Designing a nanobody against D-alanine--poly(phosphoribitol) ligase subunit 2

A methionine, with its flexible, oily side chain, stands at one end of the site we are studying. It belongs to our target, D-alanine--poly(phosphoribitol) ligase subunit 2 from the FCB group of bacteria, and the binder is a nanobody of 124 residues. Every structure and binding outcome here comes from computation, and none has been measured.

Target sequence: MKERILLVFKRTFELETVDESISQKNCDKWDSMNHLNLIVEFETEFEITIEPEEMGIMKDFKTIETIISRKL

Starting binder sequence: QVQLQESGGGLVQAGGSLRLSCAASEHIDRGKIAGWFRQAPGKEREFVAAIHVKWGVAYYADSVKGRFTISRDNAKRTQYLQMSSLKPEDTAVYYCAAKVAVTRGGSPRNFNYWGQGTQVTVSS

Folding the sequences together gives this model.
């Protein structure tokens, strides 16, 4: 699971390297447009639905991993 | 062949309002995000607003937040940009766009469908 999450970050943000420390605060690529792109790419990758309440708090790797895990 | 067509552009005085519309010629299969971008002469195309098609959650560029509102009528396959408190700096060609779910071969940042653009000119 973690490896798939990192790959979504890499392709969505067009970054060569990403690790589990990535967050909205430390990543300049993580703007409003890319936040929405990231949500949609996670929904597609994992075949899940992300609720509006969850979209607002998905701002770091750990929270994203937790939310995705609950929906599998 | 899906075509996006903008309408509603024109000349407006500073402080005024304008509503842009964008209609799709047919249903966009797996459309996930509807968006608006703009490009002023000599500048790069910039993001203005986007909306999650299913949930209607919207995101805005900082420069338009609080003044512009994106919305979508899924039944009519139409997205709107309501622009208020317009400034001369908002002068640009406005493009509507749509993103479908793409995981292979495409760039996740690129929108898949684009309109031809409509001119908005804000006079002082």
């Amino acid at each position: 699971m973690k490896e798939r999450i990192l790959l979504v970050f890499k392709r969505t943000f067009e970054l060569e390297t990403v690790d589990e420390s990535i967050s909205q605060k430390n990543c300049d690529k993580w703007d409003s447009m890319n936040h929405l792109n990231l949500i949609v790419e996670f929904e597609t990758e994992f075949e899940i639905t992300i609720e509006p309440e969850e979209m607002g708090i998905m701002k770091d790797f750990k929270t994203i991993e937790t939310i995705i895990s609950r929906k599998l | 062949q899906v075509q996006l067509q903008e309408s509603g552009g024109g000349l407006v005085q500073a402080g005024g309002s304008l509503r842009l519309s964008c209609a799709a010629s047919e249903h966009i299969d797996r459309g996930k995000i509807a968006g608006w971008f703009r490009q002023a002469p000599g500048k790069e195309r910039e993001f203005v607003a986007a909306i999650h098609v299913k949930w209607g959650v919207a995101y805005y560029a900082d420069s338009v937040k609080g003044r512009f509102t994106i919305s979508r009528d899924n039944a009519k396959r139409t997205q709107y940009l309501q622009m208020s408190s317009l400034k001369p700096e908002d002068t640009a060609v406005y493009y509507c766009a749509a993103k479908v779910a793409v995981t292979r071969g495409g760039s996740p940042r690129n929108f898949n469908y684009w309109g031809q653009g409509t001119q908005v000119t804000v006079s002082s």

Residues are numbered sequentially along each chain, without an antibody numbering scheme. The methionine is the target's M33, followed along a helical face by L36, N37, V40, E41, E43 and T44. Beyond these lie a loop, T49 to E51, and then P52 and M55.

At the start, the binder's framework residues F37 and F47 and its CDR3 residue F111 all meet M33. CDR1 covers the middle of the helix, CDR2 reaches toward P52, and the binder's K99 forms a salt bridge with the target's E41. We compare each mutant with the baseline, meaning the best design so far.

1. In which direction does P108->K shift affinity for the target? In neither; predicted affinity is about the same. This CDR3 proline only grazes the target's E41. A lysine might be expected to pair with that acid, but it finds no lasting partner, and the baseline stays.

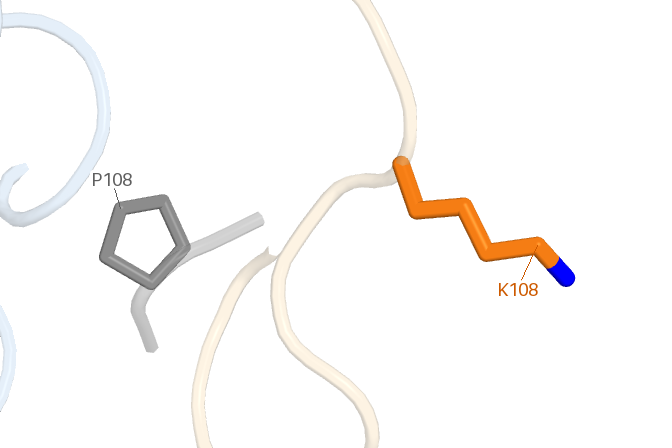
P108->K, with the old binder laid onto the new pose and no target residue near enough to draw; close-ups show old side chains in gray, new ones in orange and target residues in blue. Only one of the repeated predictions is pictured each time, with dashes for its possible hydrogen bonds; the discussion ignores those that don't recur across predictions.

2. Take the opposite charge, P108->E: does binding drop? No, it holds steady in the model. The glutamate also gives up the faint touch on the target's E41 and makes no stable contact. Since neither charge matters, this position probably lies outside the working interface.

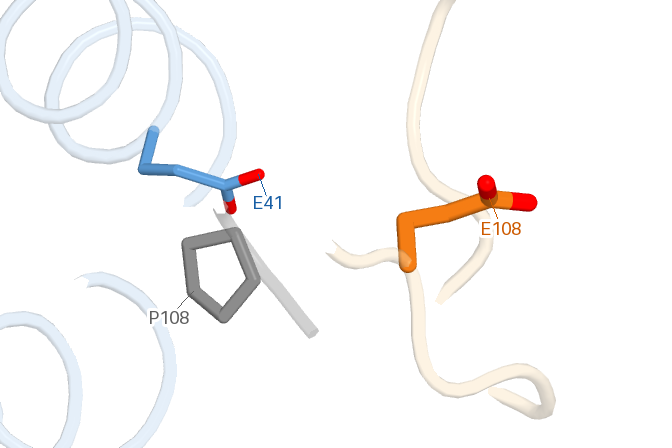
P108->E and the target's E41, with the old binder laid onto the new pose.

3. What happens to binding if we go with H52->Y and K54->Q, both in CDR2? Predicted binding gets weaker. The binder's H52 lies against the target's L36 and M55 and hydrogen-bonds to E43, while K54 just brushes T49. The mutant cannot be placed reliably, so we have no new contacts to read. A bulkier ring or the lost positive charge could be responsible, and this pair does not tell us which.

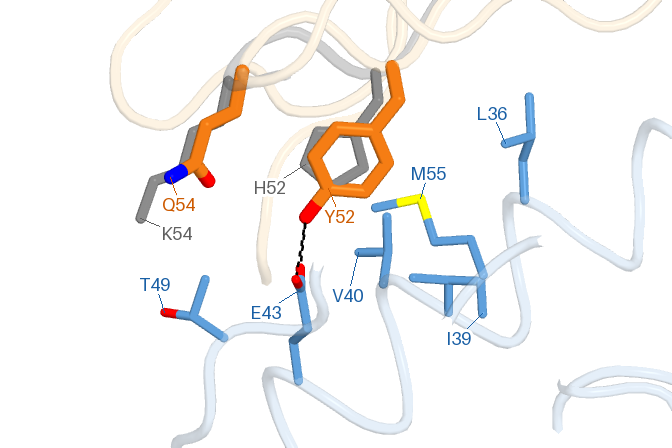
H52->Y and K54->Q among the target's L36, I39, V40, E43, T49 and M55.

4. Is Y59->W with R109->K harmful or helpful to the complex? Harmful, by prediction. In the baseline, Y59 of CDR2 rests on the target's S32, H35 and L36, and R109 of CDR3 touches its E14. Tryptophan may be too broad for the tyrosine's place, but the mutant's pose is uncertain and we cannot divide the blame.

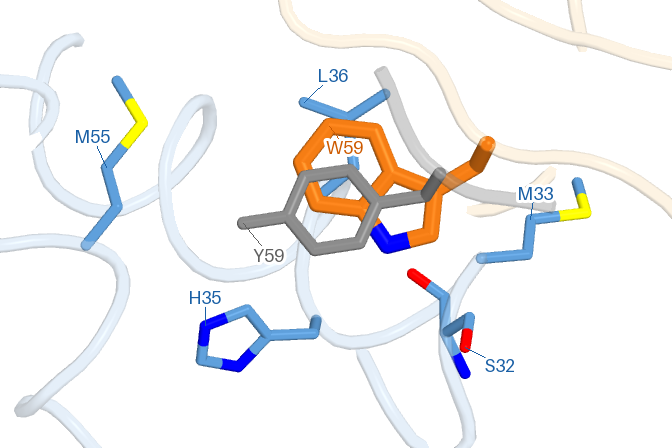
Y59->W beside the target's S32, M33, H35, L36 and M55.

5. Can I51->L with P108->N be regarded as beneficial for engaging the target? No, the pair is computed to be inconsequential. At CDR2 position 51, leucine skims the target's L36 just as isoleucine does. Asparagine at 108 loses the slight contact with E41, like the other replacements there. We keep neither substitution.

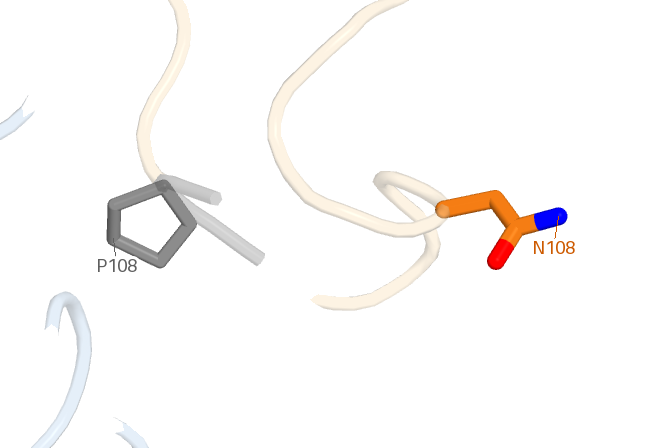
P108->N, with the old binder laid onto the new pose and no target residue within drawing range.

6. What happens to affinity when Y59->N and R109->Y are introduced? Predicted affinity holds steady. N59 trades the ring's packing for a hydrogen bond to the backbone of the target's S32. Y109 leaves E14 to lie against the target's D31, M33 and N34, with a hydrogen bond to D31 and a backbone hydrogen bond to N37. The target's M33 gains the binder's I33 and A50 as neighbors but loses F37. Gains and losses may cancel, and the baseline is unchanged.

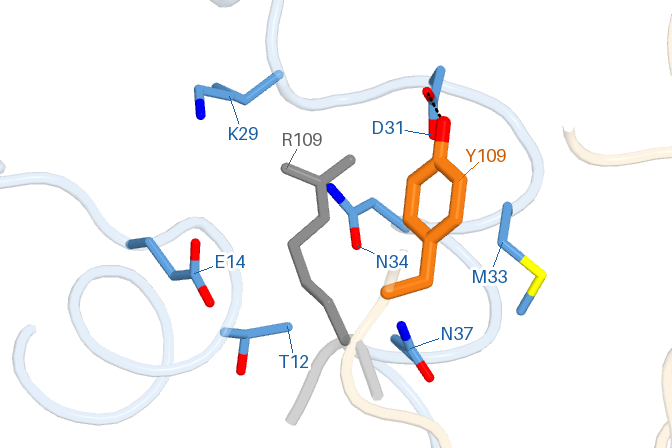
R109->Y with the target's T12, E14, K29, D31, M33, N34 and N37.

7. Which way does V102->K move affinity? Neither way, as far as the model can tell. This CDR3 valine is at the fringe of the target's E41, and the lysine only grazes E41 and T44. Putting a positive charge near an acid does not guarantee a salt bridge, and none forms here.

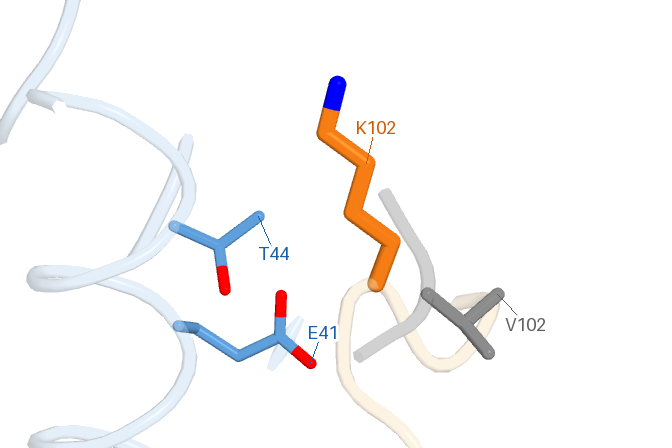
V102->K near the target's E41 and T44.

8. Consider P108->Q with R109->W: does binding fall? No, the prediction is roughly level. Glutamine at 108 has no settled contact. W109 gives up the arginine's touch on the target's E14 and makes a backbone hydrogen bond to N37, which needs no large ring. The E14 contact appears dispensable, and we still have our starting design.

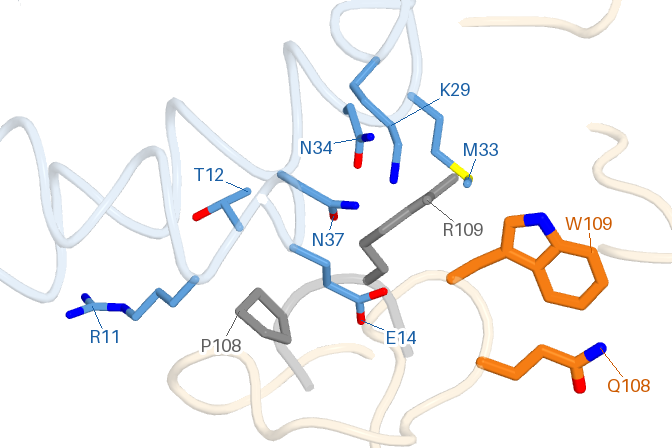
R109->W and P108->Q with the target's R11, T12, E14, K29, M33, N34 and N37.

9. What becomes of binding with A101->L and F111->D, both in CDR3? Predicted binding improves greatly. L101 only brushes the target's T44, as the alanine does, and D111 abandons the phenylalanine's contact with M33 without finding another. The pose shifts, however: the binder's I33 and A50 now meet M33, and its K32 forms a salt bridge with the target's E43. The benefit plausibly comes from this reseating of the whole binder. With both substitutions, this mutant becomes the baseline.

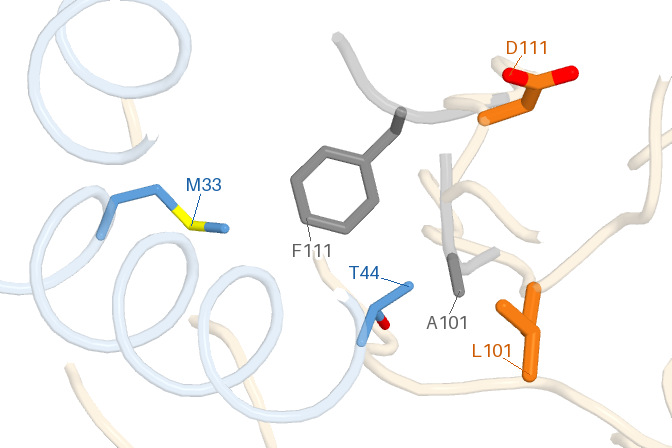
A101->L and F111->D with the target's M33 and T44.

10. Is the reversal L101->A harmful or helpful? Neither; it is modelled as roughly neutral. Alanine loses the leucine's light touch on the target's T44, yet the advantage survives. That points to F111->D as the source of the previous gain, perhaps because removing the ring lets the binder settle differently around M33. The baseline keeps L101.

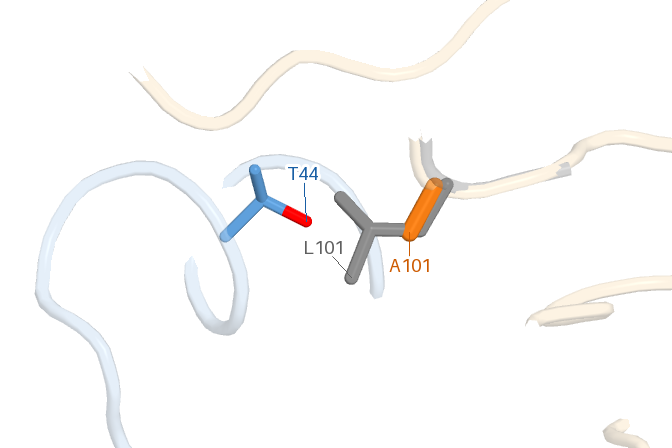
L101->A next to the target's T44.

11. Can we count Y59->G as beneficial? No, it is predicted to be detrimental. The tyrosine covers the target's S32, H35 and L36, whereas glycine scarcely reaches S32 and L36. The binder's Y60 gains a backbone hydrogen bond to S32, but its I33 and A50 lose the target's M33, and its H52 loses L36. The ring seems to support packing beyond its own. Asparagine was tolerated here, though with a second substitution and in the earlier design.

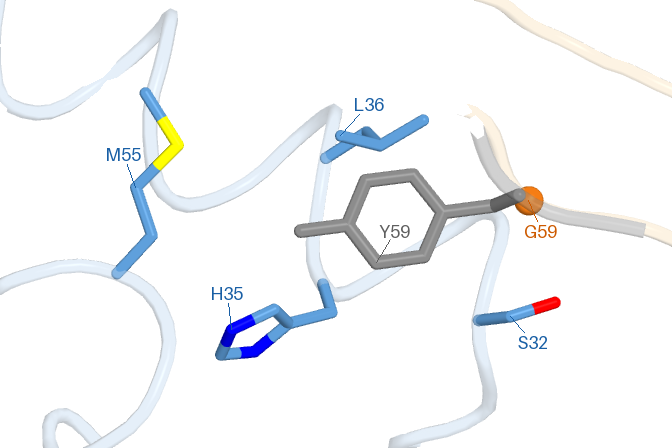
Y59->G with the target's S32, H35, L36 and M55.

12. What does N110->S do to affinity? Predicted affinity falls sharply. In this baseline, N110 of CDR3 hydrogen-bonds to both E41 and T44 of the target, and the shorter serine holds only E41. The binder's I33 also loses M33, and new contacts from K99 to the target's V40 and from L101 to T44 do not compensate. The amide's ability to bridge the acid and the threonine is probably what matters.

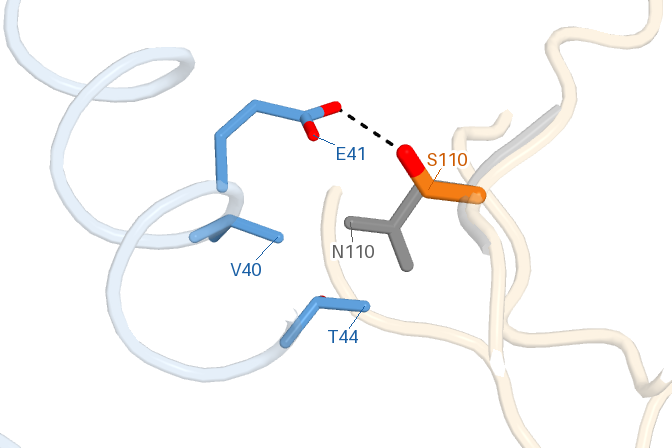
N110->S with the target's V40, E41 and T44.

13. In which direction does V57->Y shift affinity? Downward, according to the model. This CDR2 valine sits against the target's P52, while the tyrosine makes no consistent contact. The binder's W55 also loses the target's T49, and Y59 loses H35. A compact hydrocarbon suits the proline ring, and a large aromatic apparently unsettles its neighbors.

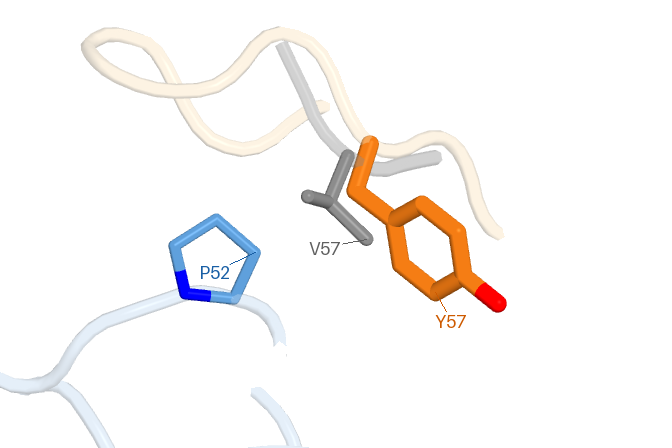
V57->Y beside the target's P52.

14. Now judge A50->V: does binding drop? Yes, a drop is predicted. Alanine at this CDR2 position touches the target's M33, and valine reaches both M33 and L36. But the binder's I33 loses M33, and its Y59 loses H35. The extra bulk may wedge the surfaces apart, so a substitution can add contact locally and still cost the complex.

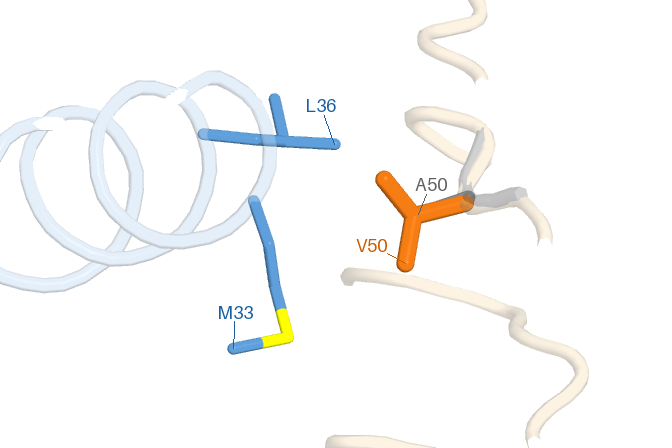
A50->V with the target's M33 and L36.

15. What happens to binding if we make W55->N in CDR2? It improves in the prediction. The tryptophan spreads over the target's T49, E51, P52 and M55 and hydrogen-bonds to the backbone of I50; asparagine keeps only P52. Meanwhile, the binder's H52 regains its hydrogen bond to the target's E43, its Y59 reaches M55, and its K32 loses the salt bridge to E43. The smaller side chain may let the rest of CDR2 fit better. We carry N55 into the new baseline.

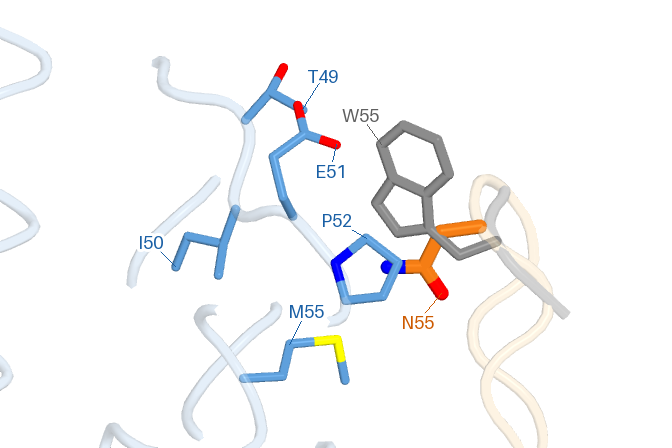
W55->N with the target's T49, I50, E51, P52 and M55.

16. Is A50->S harmful or helpful to the complex? Very harmful, the model says. Serine loses the alanine's contact with the target's M33 and merely skims L36, and the binder's I33 loses M33 too. A hydroxyl is probably unwelcome in this oily spot. Taken with the valine result, position 50 seems to need a side chain both small and nonpolar.

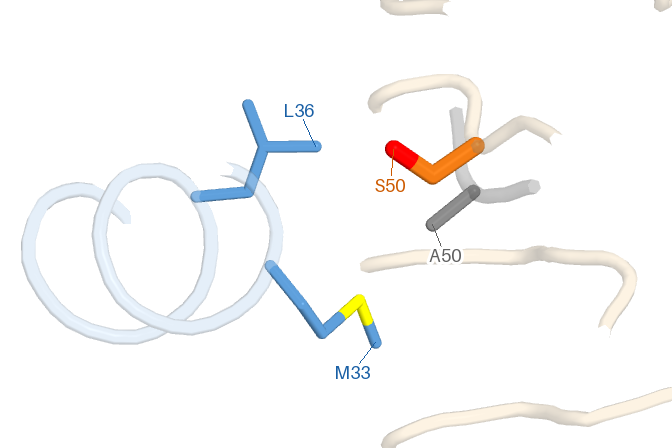
A50->S with the target's M33 and L36.

17. Can I51->L with N110->Y be called beneficial? No, it is predicted to be severely detrimental. In the baseline, I51 is marginal to the target's L36, while N110 bonds to E41 and T44. The mutant has no dependable pose from which to read contacts. Since L51 was tolerated earlier and serine at 110 was not, suspicion falls on the tyrosine, though this pair does not isolate it.

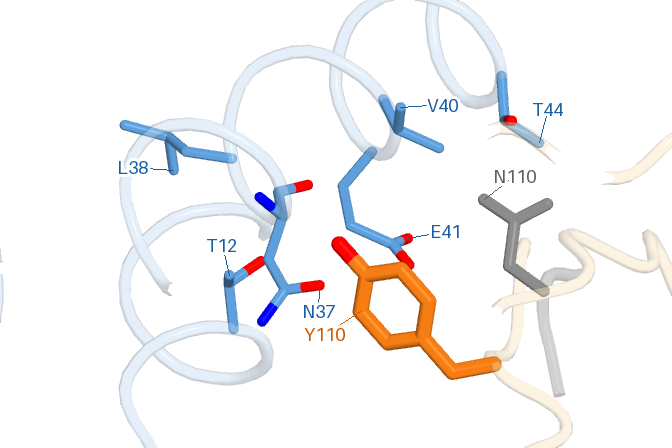
N110->Y with the target's T12, N37, L38, V40, E41 and T44, the mutant laid onto the earlier design's pose.

18. What happens to affinity when H52->Y and N110->H are introduced? Computed affinity falls steeply. Y52 keeps the histidine's contacts with the target's L36, M55 and E43 and adds packing against V40 and E43. H110 lies against V40, E41 and T44 but hydrogen-bonds only to E41. The binder's K54 gains a salt bridge to E43 and its P108 meets T44, while K99 loses its salt bridge to E41 and Y59 loses M55. Disrupted polar pairing at E41 and T44 would fit the serine result, but either substitution could contribute.

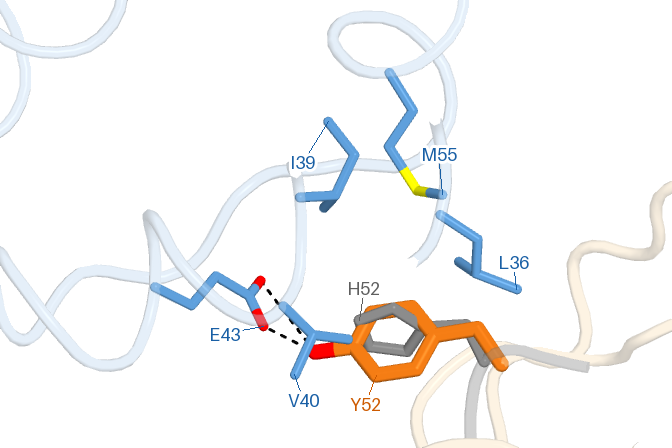
H52->Y among the target's L36, I39, V40, E43 and M55.

The best design is therefore the baseline from mutant 15, carrying W55->N, A101->L and F111->D. It is predicted to bind far better than the starting nanobody, and its interface is modelled with confidence.

Final binder sequence: QVQLQESGGGLVQAGGSLRLSCAASEHIDRGKIAGWFRQAPGKEREFVAAIHVKNGVAYYADSVKGRFTISRDNAKRTQYLQMSSLKPEDTAVYYCAAKVLVTRGGSPRNDNYWGQGTQVTVSS

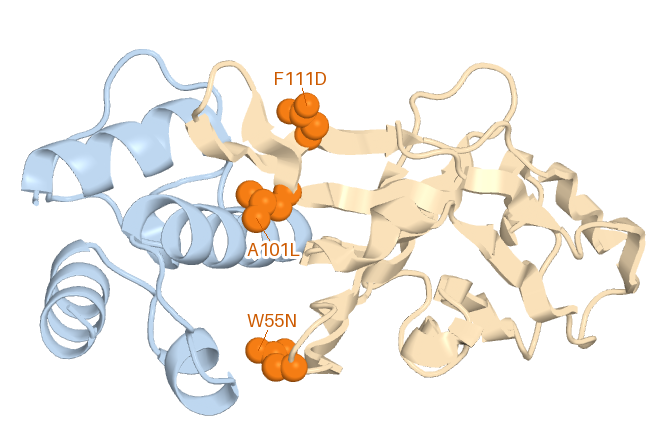
The whole final complex, with the target in pale blue, the binder in pale orange and the side chains that differ from the start as orange spheres.

So what does this target want? The predictions favor a close nonpolar fit around its M33, supplied by the binder's I33, F37, F47 and a small A50. The binder's I33 also covers the target's L36, N37 and V40, with K32 beside V40. Toward the target's P52 and M55, the favored arrangement is a compact V57, a modest N55 and the ring of Y59, which also spans S32, H35 and L36.

For the target's polar residues, the predictions favor well-placed partners: the binder's H52 for E43, its K99 for E41, and especially the amide of N110 bridging E41 and T44. Every mutant that replaces N110 fares far worse, although only serine is tried alone.

The predictions also favor aspartate over phenylalanine at binder position 111 and asparagine over tryptophan at 55, even though both rings touch the target. They argue against added bulk at 50 or 57, a hydroxyl at 50 and glycine at 59, and they show little to gain from the substitutions tried at 101, 102 and 108.